Designing a minibinder for LGG-1

A phenylalanine on one helix of the target, the autophagy protein LGG-1, lies against two helices of a 93-residue minibinder. Elsewhere in the site, a binder loop runs along a target strand, among hydrophobic side chains and lysines.

Target sequence: MKWAYKEENNFEKRRAEGDKIRRKYPDRIPVIVEKAPKSKLHDLDKKKYLVPSDLTVGQFYFLIRKRIQLRPEDALFFFVNNVIPQTMTTMGQLYQDHHEEDLFLYIAYSDESVYGGEVEKKE

Starting binder: SDDDDYEDYVTDKELLKDEGLADFGIKYFKKKIKLLREDPTITESEIEIIVEEFMYVYKFFMKYGDKEAREIFRELRREFREAVREARRRVRQ

Folding the sequences together gives this model.
């Protein structure tokens, strides 16, 4: 996936920001949330989120549904490293396991349960 | 200055103080309650998904919600549990 945040900010800038935010808010998780490339969902108005460590993926899912104004019947899936995370996992656990070297956690969202890796893997 | 919230971030303060969040959740789960009560084709798997979804949202408002939101979601939980019991009875018939 091509992350707009990475295209707009070089690694040095991202790492400096990540280091600063982790120091200032040690009990919070810095997350980049962007729409998956082929999804027909609305883009979020903001990419950067700072959430409690003990917030679950299921709870964050609900918050994102509200921000993009999805109806209860509309599908929404999250992807972390091309895999759908379990809803019981906390954001803190997800961060510990999957944060990037710039100290951000990256989450893609889509209206489809397939993110480029299961049906149309690299050829 | 360090702006305490950074202009580019959606912070936990914004998430917790979003005035429409409780109303969104109520509307969301009122539709799920209607589905539980009225869909003759609902499956046990679908019921379980809805129950899990409600559990995460209920716990969210009990932990982060204000007094009014907590009271509203306690009342909603009673209605929700009744709808779930009704749906489960239909599926077992």
């Amino acid at each position: 996936m091509k992350w707009a945040y990475k295209e707009e900010n070089n690694f040095e800038k991202r790492r400096a920001e990540g280091d600063k935010i982790r120091r200032k808010y040690p009990d919070r998780i810095p997350v980049i949330v962007e729409k998956a490339p082929k999804s027909k969902l609305h883009d979020l108005d903001k990419k950067k989120y700072l959430v409690p460590s003990d917030l679950t993926v299921g709870q964050f899912y609900f918050l994102i549904r509200k921000r993009i104004q999805l109806r209860p019947e509309d599908a929404l899936f999250f992807f972390v490293n091309n895999v759908i995370p379990q809803t019981m996992t906390t954001m803190g656990q997800l961060y510990q396991d999957h944060h990037e070297e710039d100290l951000f956690l990256y989450i893609a969202y889509s209206d489809e349960s397939v993110y480029g890796g299961e049906v149309e893997k690299k050829e | 200055s360090d702006d305490d919230d950074y202009e580019d971030y959606v912070t936990d303060k914004e998430l917790l103080k979003d005035e429409g969040l409780a109303d969104f959740g109520i509307k969301y789960f009122k539709k799920k309650i209607k589905l539980l009560r009225e869909d003759p084709t609902i499956t046990e798997s679908e019921i379980e998904i809805i129950v899990e979804e409600f559990m995460y949202v209920y716990k969210f408002f009990m932990k982060y919600g204000d007094k009014e939101a907590r009271e509203i979601f306690r009342e909603l939980r009673r209605e929700f549990r009744e709808a779930v019991r009704e749906a489960r009875r239909r599926v077992r018939q």

All structures and changes in binding described here come from computation, not experiment. Each variant makes one substitution in the template, meaning the best binder so far.

1. What does tyrosine in place of Asp18 do? Prediction: It is expected to hurt binding severely. In the template, this loop aspartate forms a salt bridge with target Lys66. Tyrosine removes the charge and adds bulk, either of which may matter, but the variant cannot be placed reliably on the target.

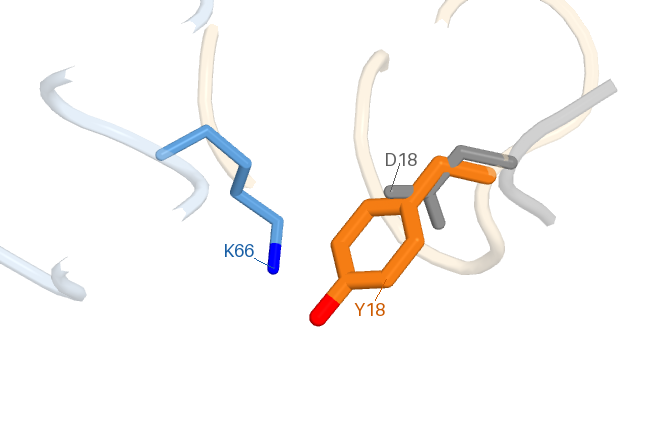
Tyrosine (orange) in place of Asp18 (gray), with target Lys66 in blue. These views use one predicted model apiece and draw its polar contacts as dashes; the discussion ignores those that don't recur across predictions.

2. How does arginine in place of Asp5 fare? Prediction: The substitution is predicted to be neutral. The loop aspartate has no steady partner on the target. Arginine brings a positive charge near target Lys20, apparently at little cost, perhaps because both side chains are flexible.

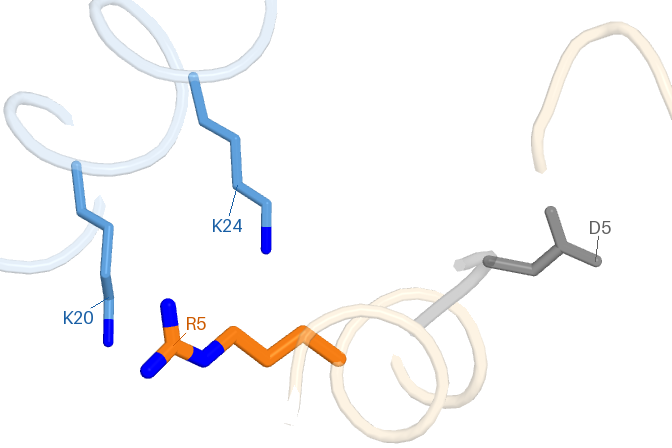
Arginine in place of Asp5, with the template overlaid on the new pose near target Lys20 and Lys24.

3. What follows from leucine in place of Phe61, in helix 3? Prediction: It is computed to be unfavorable. The binder's ring rests against target Phe62, a contact that the smaller leucine does not maintain. Binder Tyr56 also loses its backbone hydrogen bond to target Gln59 and its packing against target Met88, while binder Phe60 leaves target Leu55. The ring may therefore help seat the whole helix.

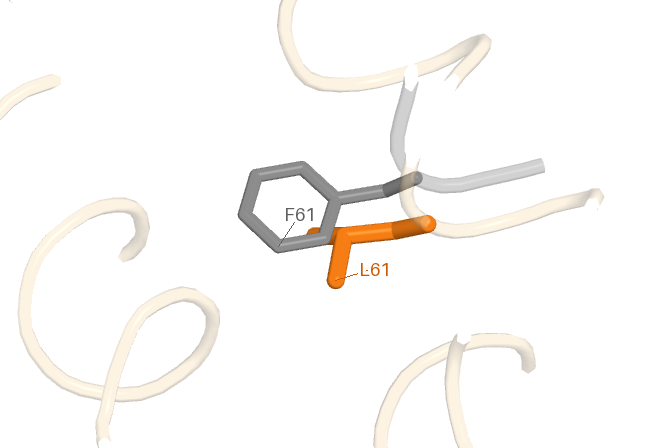
Leucine in place of Phe61, with the template overlaid on the new pose.

4. Does glutamate in place of Asp12, in helix 1, change binding? Prediction: Affinity is expected to stay about the same. Both acids form a salt bridge with target Arg28 and lie against target Pro52. Packing against Arg28 and a backbone hydrogen bond with target Leu50 drop away, but the remaining contacts seem sufficient.

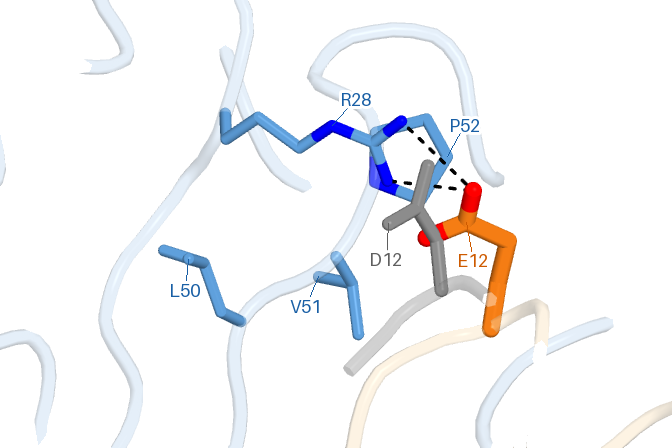
Glutamate in place of Asp12, with target Arg28, Leu50, Val51 and Pro52.

5. What about glutamine in place of Asp2? Prediction: No appreciable change is computed. A salt bridge with target Lys20 gives way to a glancing contact. This loop position is near the chain's end, where an ion pair is probably too exposed to contribute much.

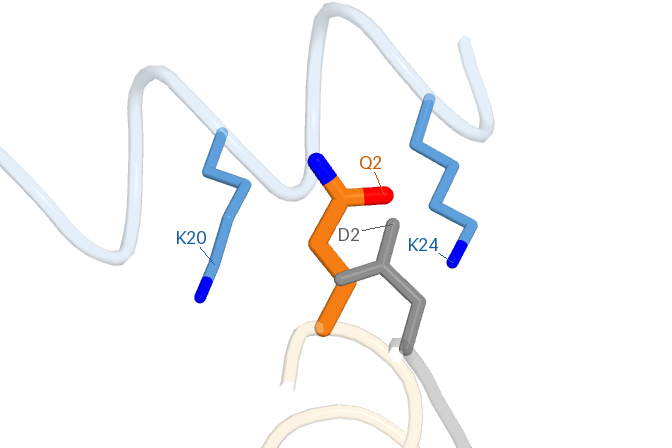
Glutamine in place of Asp2, with target Lys20 and Lys24.

6. What is the effect of proline in place of Asp5? Prediction: It is expected neither to help nor to hurt. Neither residue engages the target consistently, which may explain why this loop position accepts proline as well as arginine.

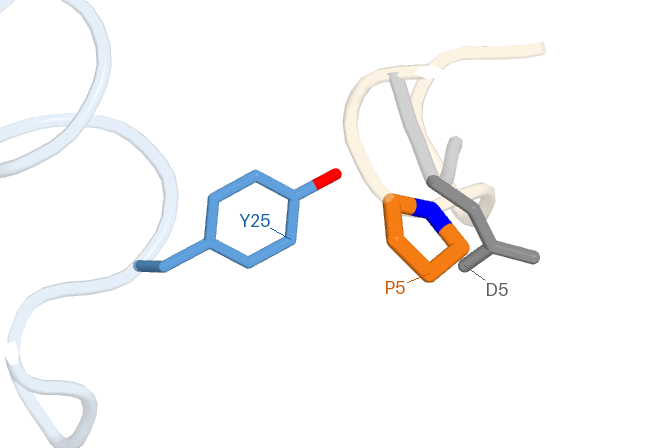
Proline in place of Asp5, with target Tyr25.

7. How does phenylalanine in place of Tyr28, in helix 2, compare? Prediction: The variant is computed to be level with the template. Either ring lies against target Arg65 and Pro72, so the hydroxyl appears dispensable.

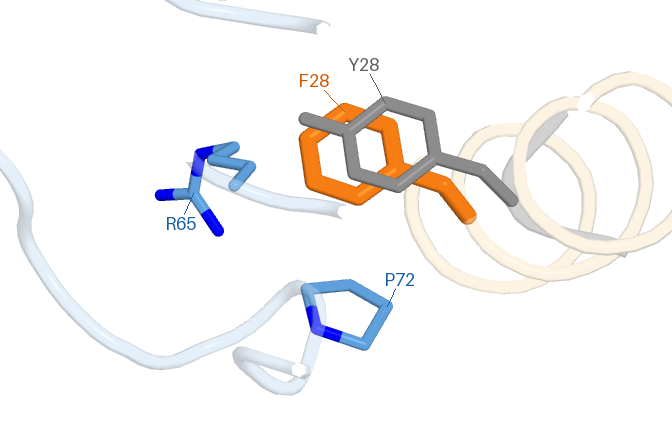
Phenylalanine in place of Tyr28, with target Arg65 and Pro72.

8. What happens with isoleucine in place of Tyr9? Prediction: It is predicted to impair binding greatly. This loop tyrosine nestles among target Ile21, Lys48, Tyr49, Leu50 and Phe104 and hydrogen-bonds to target Glu17. The variant has no dependable bound arrangement. Isoleucine is hydrophobic, but probably lacks the reach and flat shape that this pocket suits.

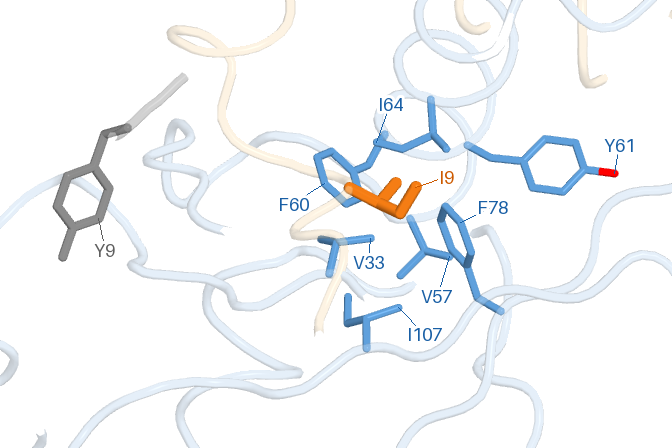
Isoleucine in place of Tyr9, overlaid on the template's pose, with target residues including Val33, Phe60 and Phe78.

9. What happens with asparagine in place of Tyr9? Prediction: This is expected to reduce affinity sharply. The model gives no trustworthy placement from which to read new contacts. A small polar side chain seems no better a substitute than an aliphatic one, although neither variant separates the role of tyrosine's ring from that of its hydroxyl.

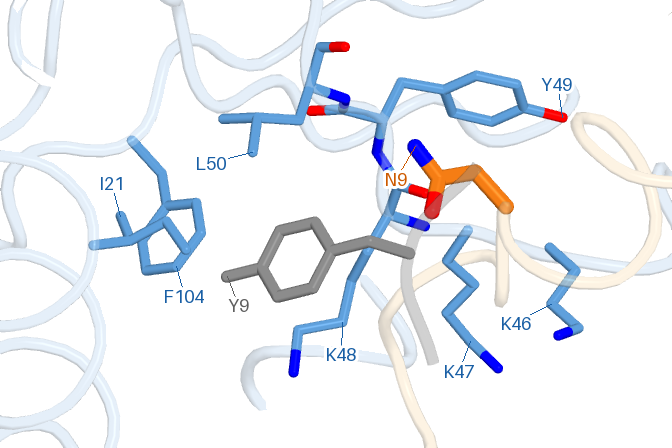
Asparagine in place of Tyr9, overlaid on the template's pose, with target residues including Ile21, Lys48, Leu50 and Phe104.

10. Does glutamine in place of Lys59, in helix 3, make a difference? Prediction: It is computed to be favorable. Old and new side chains both only graze the target's Gln59, so the contacts do not explain the gain. This variant becomes the template.

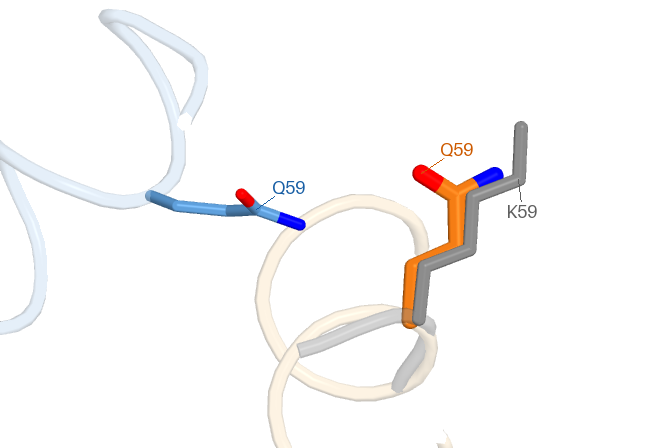
Glutamine in place of binder Lys59, with target Gln59.

11. What does glycine in place of Tyr6 do? Prediction: A neutral result is expected. The loop tyrosine leans on target Tyr25, which glycine scarcely reaches. Unlike binder Tyr9, this aromatic residue appears to add little.

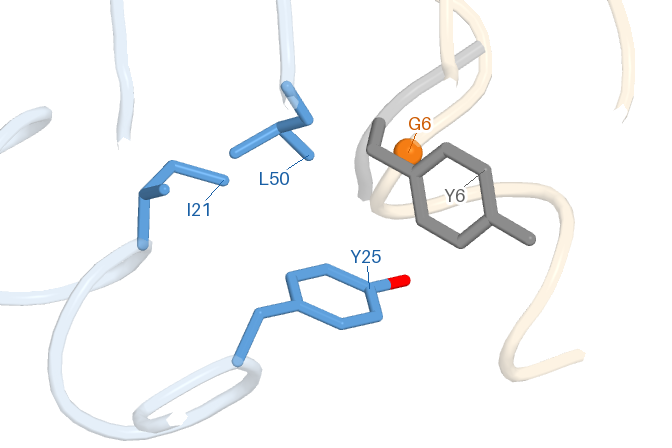
Glycine in place of Tyr6, with target Ile21, Tyr25 and Leu50.

12. How does phenylalanine in place of Leu16, in helix 1, fare? Prediction: It is expected to enhance affinity. Leucine makes no lasting contact, whereas phenylalanine reaches target Pro52, Leu55 and Leu63. The larger ring plausibly covers more of this hydrophobic patch. Elsewhere, binder Tyr6 gains contact with target Ile21, and binder Asp5 approaches the like-charged target Glu17. The substitution joins the template.

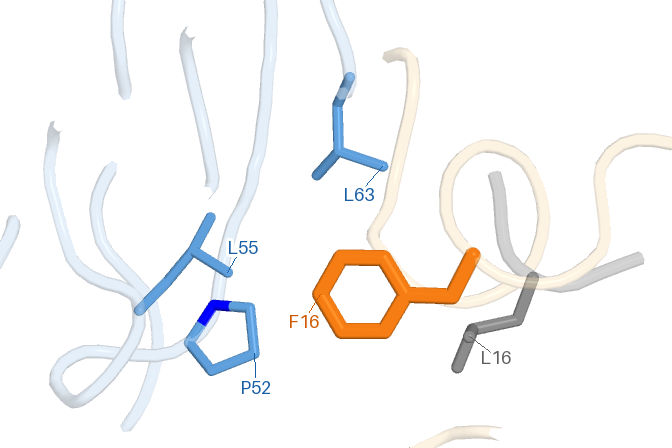
Phenylalanine in place of Leu16, with target Pro52, Leu55 and Leu63.

13. What follows from asparagine in place of Tyr56, in helix 3? Prediction: The substitution is predicted to be beneficial. Tyrosine lies across target Thr56, Gly58, Thr87 and Met88, hydrogen-bonding to Thr87 and the Met88 backbone. Asparagine gives up Met88 and much of the packing, but keeps the Gly58 contact, the Thr87 bond and a backbone hydrogen bond to target Gln59. It also adds a hydrogen bond to target Thr56, suggesting that a compact amide suits the two threonines. Meanwhile, binder Glu52 settles against target Met88. This variant is the new template.

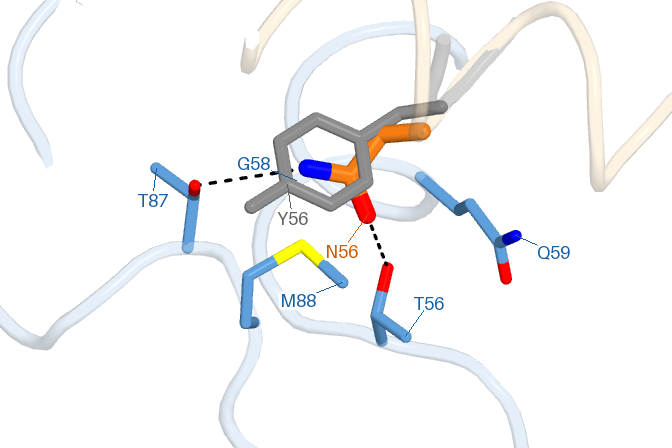
Asparagine in place of Tyr56, with target Thr56, Gly58, Gln59, Thr87 and Met88.

14. What about methionine in place of Gly25, in helix 2? Prediction: Computed binding is essentially unchanged. Methionine presses against target Phe62, which glycine only brushes. Binder Tyr28 and Phe29 also gain contact with that ring, but binder Leu21, Phe24 and Phe61 lose it, so gains and losses may cancel.

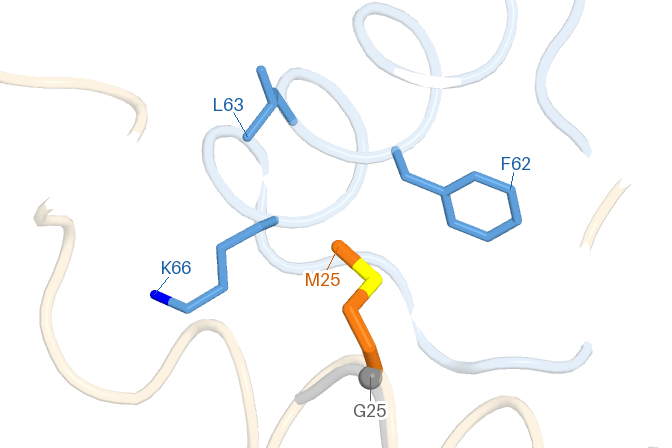
Methionine in place of Gly25, with target Phe62, Leu63 and Lys66.

15. What is the effect of asparagine in place of Phe60, in helix 3? Prediction: It is computed to be highly unfavorable. Phenylalanine spans target Leu55, Gln59 and Leu63, while asparagine reaches only Gln59. Binder Asn56 also loses its hydrogen bond to target Thr87. A short amide probably leaves the two leucines poorly covered.

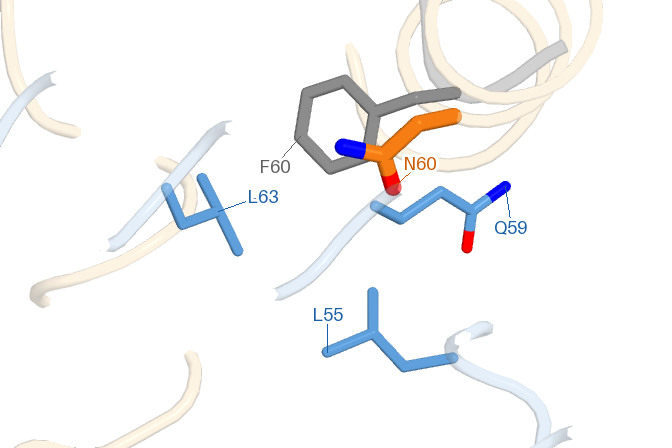
Asparagine in place of Phe60, with target Leu55, Gln59 and Leu63.

16. How does isoleucine in place of Val10 compare? Prediction: It is predicted to be neutral. Both loop residues contact target Lys46, Tyr49 and Arg67 and pair their backbone with target Lys48 and Leu50. The extra carbon appears to fit without adding anything.

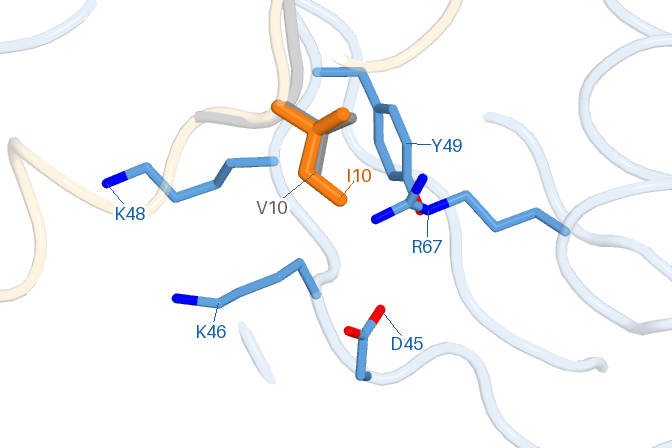
Isoleucine in place of Val10, with target Lys46, Lys48, Tyr49 and Arg67.

17. Does histidine in place of Asp12 change binding? Prediction: Little difference is expected. A hydrogen bond replaces the salt bridge with target Arg28, while the backbone bond to target Leu50 and the contact with target Pro52 persist. Together with the glutamate variant, this suggests that a polar partner for the arginine is enough.

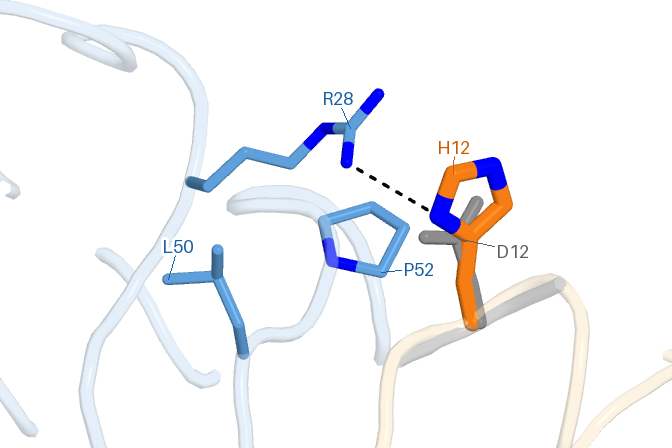
Histidine in place of Asp12, with target Arg28, Leu50 and Pro52.

The best design carries glutamine in place of Lys59, phenylalanine in place of Leu16 and asparagine in place of Tyr56. It is predicted to bind far better than the starting binder, and its interface is modelled with confidence.

Final binder: SDDDDYEDYVTDKELFKDEGLADFGIKYFKKKIKLLREDPTITESEIEIIVEEFMNVYQFFMKYGDKEAREIFRELRREFREAVREARRRVRQ

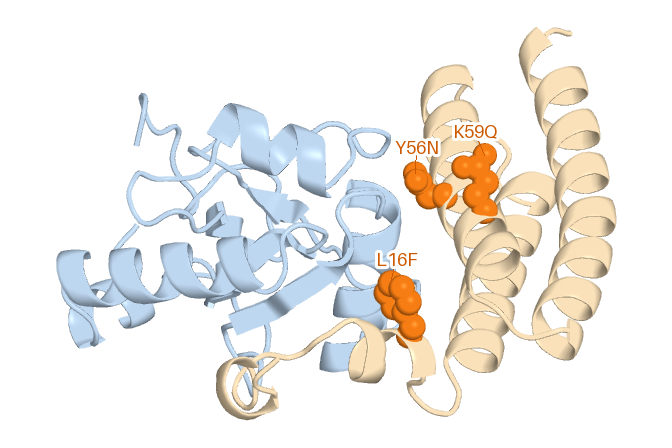
The final complex, with the target pale blue, the binder pale orange and the side chains that differ from the start as orange spheres.

The predictions favor a binder that keeps Tyr9 in the pocket by target Ile21 and Phe104, with the adjacent backbone paired to the target strand at Lys48 and Leu50. They favor phenylalanines at binder positions 16 and 60, over target Leu55 and Leu63, and another at 61, against target Phe62. Among polar residues, they favor binder Asp18 opposite target Lys66 and binder Asn56 between target Thr56 and Thr87. Glutamine is preferred to lysine at binder position 59, for no evident structural reason.

Binder positions 2, 5, 6, 10, 12, 25 and 28 tolerate the substitutions tried, without predicted gain. The changes to avoid are trading the rings at binder positions 9, 60 and 61 for smaller, nonaromatic side chains, and putting a bulky, uncharged residue in place of Asp18.